# Minibinder mutations against a carboxymuconolactone decarboxylase family protein

The target is a carboxymuconolactone decarboxylase family protein from Pseudomonadota.

Target sequence: MKRPNWFQVSAEGSKALGTLHHFATTGTNLPEELIHLVFLRVSQINGCAQCIDIHTRDLMKCGMSVEKIVLIPVWEEATYLFSDLEQAALAWAEEV

Starting binder: SDEDKELLNIQLLVSVYKVIQKIYFYKENGDDDSDDEINDILKSLLKLIKKIKKIIEKDDDDDDDNAVKLKTIKKNLKEIVKKLLQ

All structures here are modeled, and every binding effect is a prediction rather than a measurement.

## Step 1: Gln11Phe/Tyr17Phe/Gln21Glu

Gln11Phe/Tyr17Phe/Gln21Glu, all in binder helix 1, gives a predicted loss, so the starting design remains the running best. Originally, binder Gln11 rests on target Trp92, Tyr17 hydrogen-bonds to target His55, and Gln21 bonds to target Ser43 and Asn46. The mutant cannot be placed reliably, but removing a hydroxyl and adding a charge may upset these bonds.

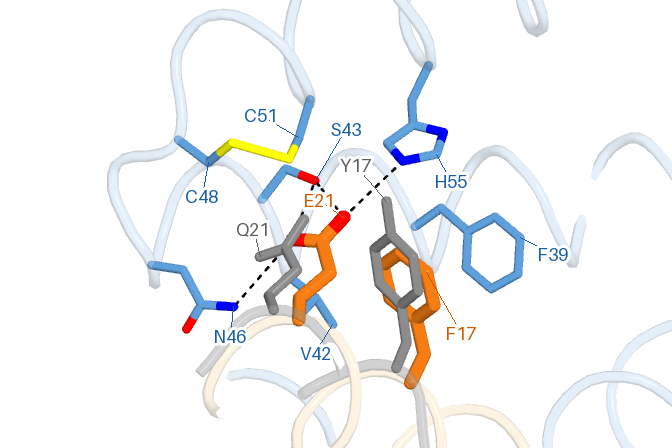
Gln21Glu and Tyr17Phe near target Ser43, Asn46 and His55, with old side chains gray, new ones orange and target residues blue. Dashes in these pictures mark polar contacts in a single prediction; the text counts only contacts that most of the models share.

## Step 2: Asn9His/Tyr17Leu/Asp35Trp

Asn9His/Tyr17Leu/Asp35Trp is predicted to bind worse and is dropped. In the running best, Asn9 in helix 1 meets target Thr28 and Leu30, while Asp35 in helix 2 only grazes the target. The new arrangement is uncertain, though leucine cannot replace tyrosine's hydrogen bond.

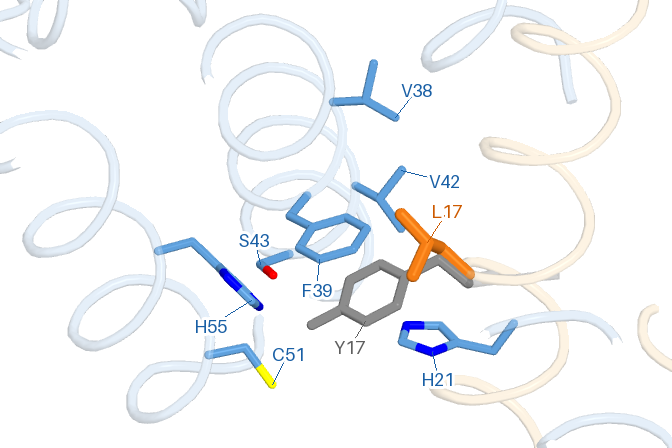
Tyr17Leu beside target Phe39, Val42 and His55.

## Step 3: Val14Leu/Leu70Gln/Leu85Phe

The calculation strongly disfavors Val14Leu/Leu70Gln/Leu85Phe and finds no dependable pose. Binder Val14 in helix 1 sits among target Val38, Trp92 and Ala93, where leucine may fit poorly. In binder helix 3, glutamine replaces a hydrophobic partner of target Phe23, and position 85 starts without a stable contact.

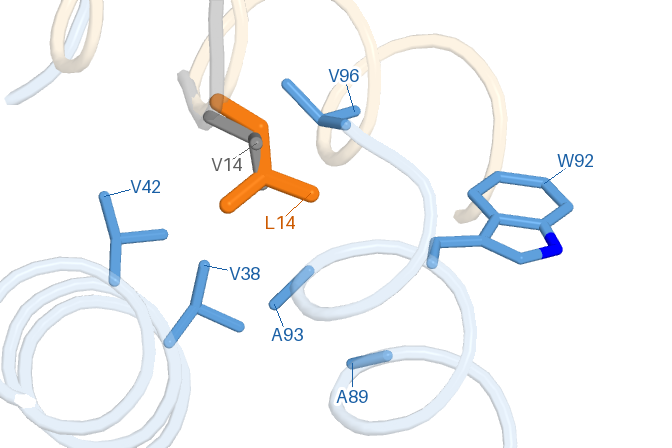
Val14Leu among target Val38, Trp92 and Ala93.

## Step 4: Leu42Tyr/Ile73Phe/Lys83Asn

Leu42Tyr/Ile73Phe/Lys83Asn, spanning helices 2 and 3, is expected to be a weaker binder and is not kept. Binder position 42 loses target Trp6, position 73 trades target Thr19 and Leu20 for Phe23, and position 83 stays marginal. The binder shifts, perhaps to accommodate the larger rings.

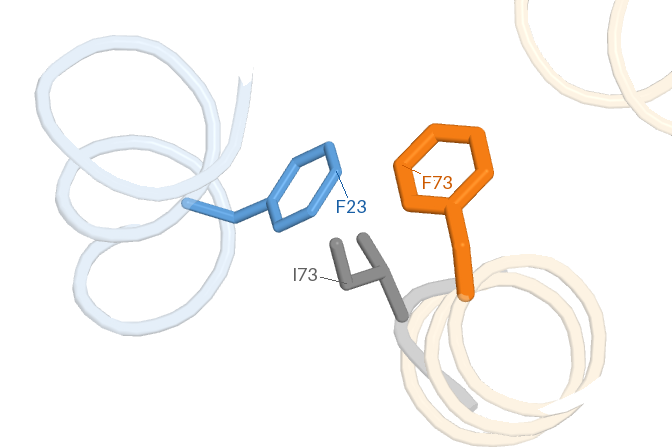
Ile73Phe near target Phe23, with the old binder overlaid on the new pose.

## Step 5: Asn9Tyr/Ile23Phe/Lys83Phe

Asn9Tyr/Ile23Phe/Lys83Phe brings a predicted gain and becomes the running best. In helix 1, binder Tyr9 adds target Phe23 to its existing contacts, and binder Phe23 reaches target Leu17 as well as Trp6. Binder Phe83 lies against target Trp6 and Ser10, whereas lysine hardly touched the target. The rings plausibly bury more nonpolar surface, although their contributions cannot be separated.

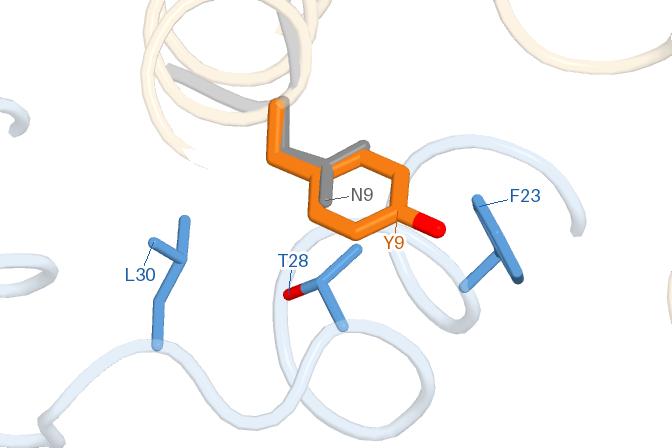
Asn9Tyr beside target Phe23, Thr28 and Leu30.

## Step 6: Tyr17Met/Asp35Ile/Leu77Ser

Predicted binding is sharply reduced by Tyr17Met/Asp35Ile/Leu77Ser, and the step 5 design stands. Binder Met17 still touches target Phe39, Val42 and His55 but lacks the hydrogen bond. Ser77 in helix 3 gives up target Leu17, and binder Ile35 remains peripheral. Both the missing bond and the lost hydrophobic packing could contribute.

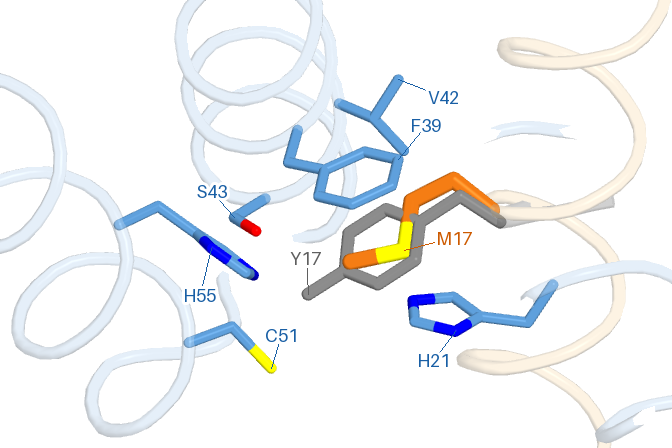
Tyr17Met near target Phe39, Val42 and His55.

## Step 7: Tyr9Gln/Tyr17Phe/Lys27Gln

Tyr9Gln/Tyr17Phe/Lys27Gln, in helix 1, produces a large predicted loss and is discarded. Binder Lys27 has no persistent contact to lose, so the likelier causes are removal of the Tyr9 ring and the Tyr17 hydroxyl. No trustworthy pose is available to check this.

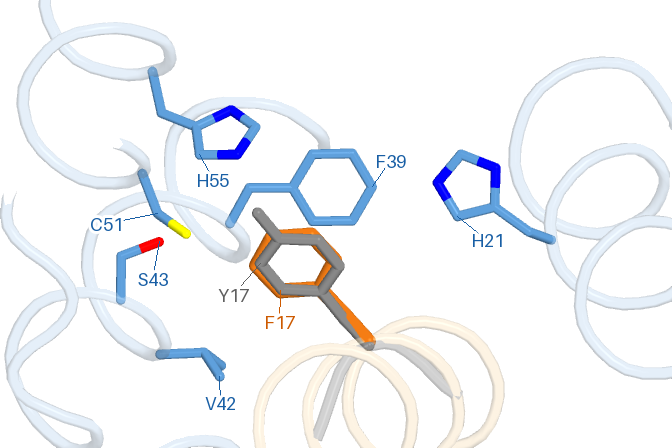
Tyr17Phe beside target Phe39, Ser43 and His55.

## Step 8: Val16Thr/Ala67Val/Asn76Thr

Val16Thr/Ala67Val/Asn76Thr is predicted to bind better and is carried forward. Thr16 in helix 1, similar in shape to valine, retains target Leu20 and His21. In helix 3, Val67 makes no lasting target contact, while Thr76 touches target Glu12 in addition to Ala16. These small differences do not clearly explain the gain.

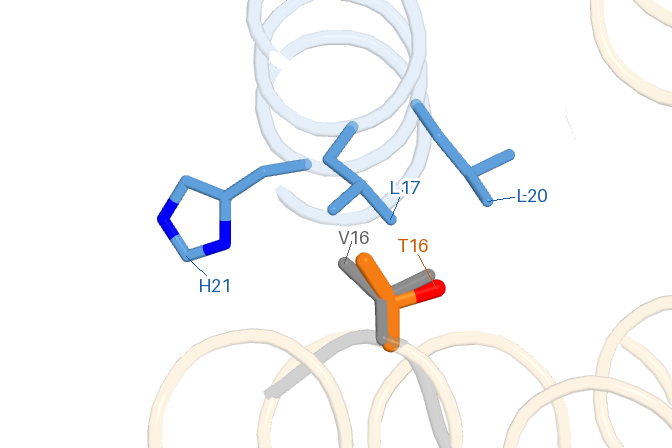
Val16Thr near target Leu17, Leu20 and His21.

## Step 9: Gln11Arg/Phe23Met/Leu70Arg

Gln11Arg/Phe23Met/Leu70Arg is disfavored by the calculation and set aside. Binder Arg11 keeps target Trp92, and Met23 contacts target Trp6 and Leu17. However, the pose shifts: binder positions 66 and 70 lose target Phe23, and Ile73 loses target Thr19 and Leu20. A charge at position 70 may loosen helix 3 from this largely nonpolar patch.

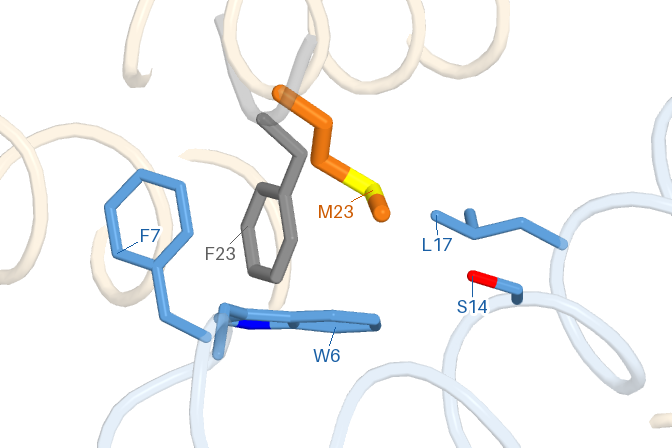
Binder Phe23Met near target Trp6 and Leu17.

## Step 10: Gln11Met/Lys18Arg/Ile52Tyr

With Gln11Met/Lys18Arg/Ile52Tyr, the design is expected to be a much weaker binder, so the running best holds. Beforehand, Lys18 in helix 1 hydrogen-bonds to the backbone of target Ala93 and Glu95, and Ile52 in helix 2 meets target Leu20. Bulkier replacements may fit badly, but the mutant's placement is too uncertain to tell.

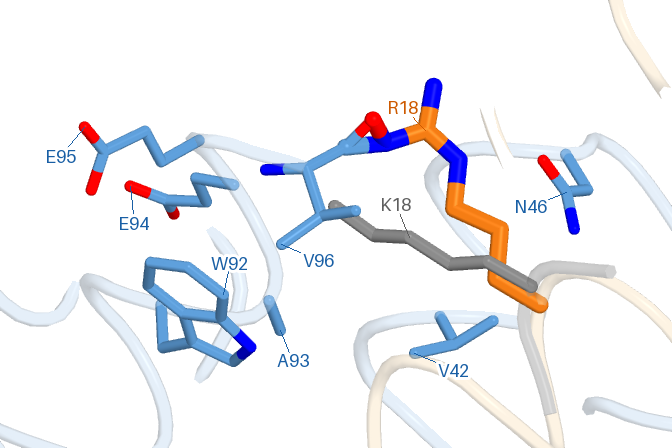
Lys18Arg near target Val42, Ala93 and Glu95.

## Step 11: Asp32Arg

Asp32Arg, in a binder loop, leaves predicted binding essentially unchanged and is not adopted. The arginine gains a contact with target Trp6 while binder Phe83 loses its own, so the effects may cancel.

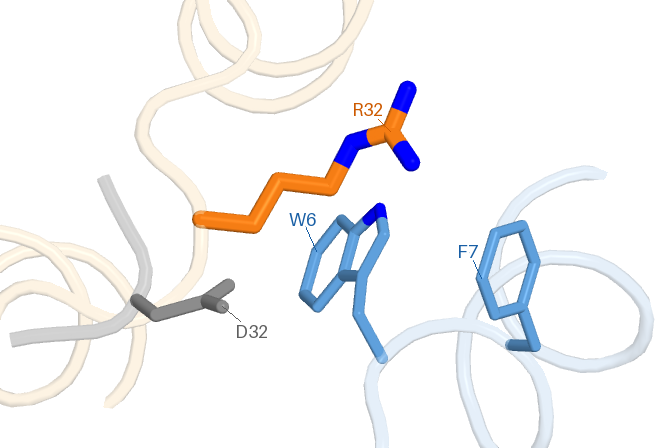
Asp32Arg near target Trp6 and Phe7, with the old binder overlaid on the new pose.

## Step 12: Tyr9Leu/Lys18Tyr/Asp32Trp

Tyr9Leu/Lys18Tyr/Asp32Trp is predicted to bind far worse and is dropped. Binder Leu9 keeps target Thr28 but loses Phe23 and Leu30. Binder Tyr18 lies against target Val42, Asn46 and Val96 without lysine's backbone bonds, and binder Trp32 takes over target Trp6 from binder Phe83. The new packing apparently fails to offset these losses.

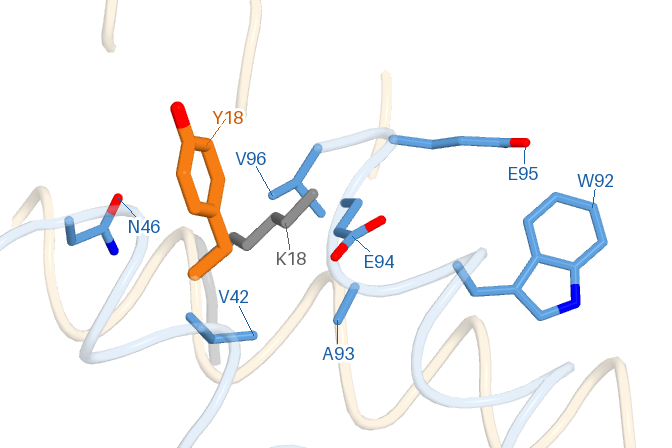
Lys18Tyr beside target Val42, Asn46 and Val96.

## Step 13: Val14Ile

Predicted binding is improved by Val14Ile alone, making this the running best. Isoleucine keeps target Val38, Trp92 and Ala93. Binder Leu7 and Ile10 now also reach target Trp92, and Tyr17 gains a hydrogen bond to target Ser43, though a few contacts elsewhere lapse. The extra carbon may fill the site better while preserving valine's beta branch, which the leucine of step 3 lacks.

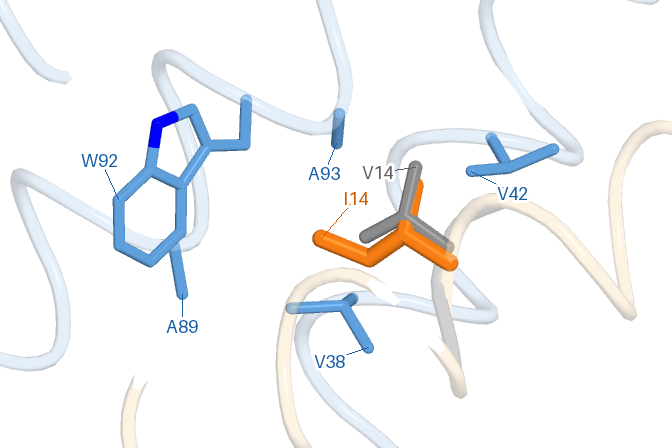
Val14Ile among target Val38, Trp92 and Ala93.

## Step 14: Ile20Thr/Asp36Ser/Lys69Met

The calculation favors Ile20Thr/Asp36Ser/Lys69Met, and all three mutations are kept. Met69 in helix 3 settles against target Thr19 and Phe23, whereas lysine had no stable contact. Thr20 in helix 1 largely withdraws from target Leu17 and His21, binder Gln21 loses its bond to target Ser43, and Ser36 in helix 2 stays outside the interface. Methionine's packing may outweigh the losses, but it is not tested alone.

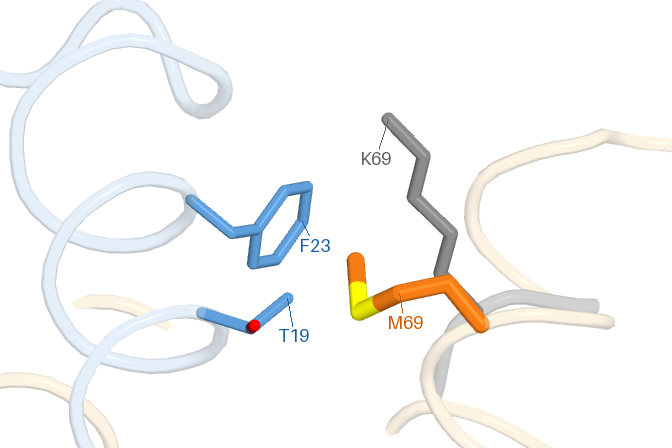
Lys69Met beside target Thr19 and Phe23.

## Step 15: Glu79Lys

Glu79Lys, in helix 3, makes no appreciable difference to predicted binding, and the running best stays. The lysine forms a salt bridge with target Glu12, and binder Leu77 picks up target Leu17. The cost of taking water away from the charges may offset their attraction.

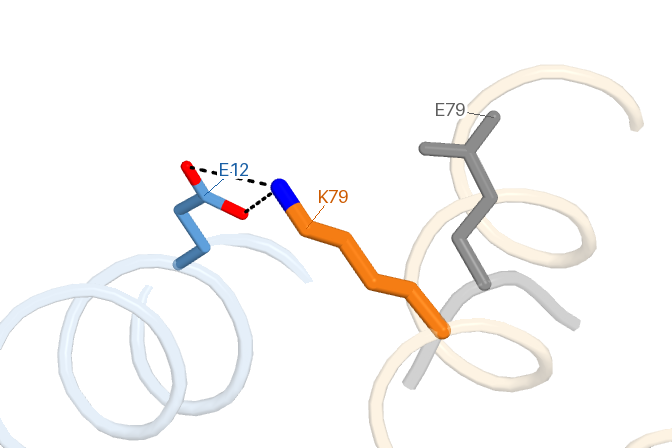
Glu79Lys near target Glu12.

## Step 16: Glu6Thr/Tyr17Gln/Glu79Lys

A predicted loss follows Glu6Thr/Tyr17Gln/Glu79Lys, which is not retained. Position 6 in helix 1 only brushes the target either way, and the salt bridge of step 15 reappears. Binder Gln17 keeps target Phe39 and Val42 but loses the hydrogen bonds to target Ser43 and His55, the likeliest cause.

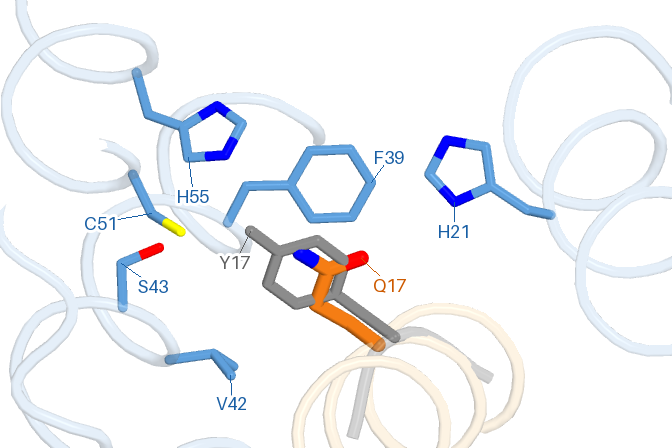
Tyr17Gln near target Phe39, Val42, Ser43 and His55.

## The final design and what the predictions favor

The best design overall comes from step 14 and also carries the mutations of steps 5, 8 and 13. It has a confidently modeled interface and is predicted to bind far better than the start.

Final binder: SDEDKELLYIQLLISTYKVTQKFYFYKENGDDDSDSEINDILKSLLKLIKKIKKIIEKDDDDDDDNVVMLKTIKKTLKEIVKFLLQ

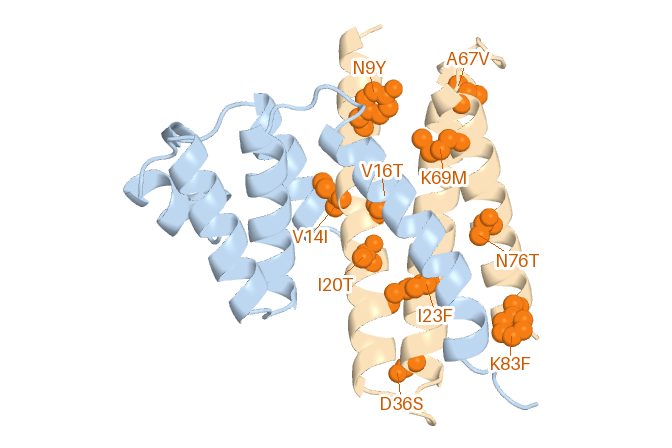
The final complex, with the target pale blue, the binder pale orange and side chains that differ from the start as orange spheres.

Binder helix 1 carries the core of the interface. The predictions favor aliphatic side chains at positions 10, 13 and 14 against the surface around target Leu30, Val38 and Trp92, with Ile14 the only gain isolated by a single mutation. They also favor keeping binder Tyr17 and Lys18, which combine packing with hydrogen bonds: Tyr17 to target Ser43 and His55, and Lys18 to the target backbone around Ala93. Every design replacing either is disfavored, although each carries other mutations too.

Around this core, favored designs cover target Phe23 with an aromatic ring at binder position 9 and nonpolar side chains at 69 and 70. They also set binder Phe23 against target Trp6 and Leu17. These preferences rest on combined mutations and are less certain.

The predictions argue against removing the hydrogen-bonding groups at binder positions 17 and 18, shrinking Tyr9, or putting polar residues in place of Leu70 or Leu77. Positive charges at peripheral positions 32 and 79 add contacts without a predicted gain.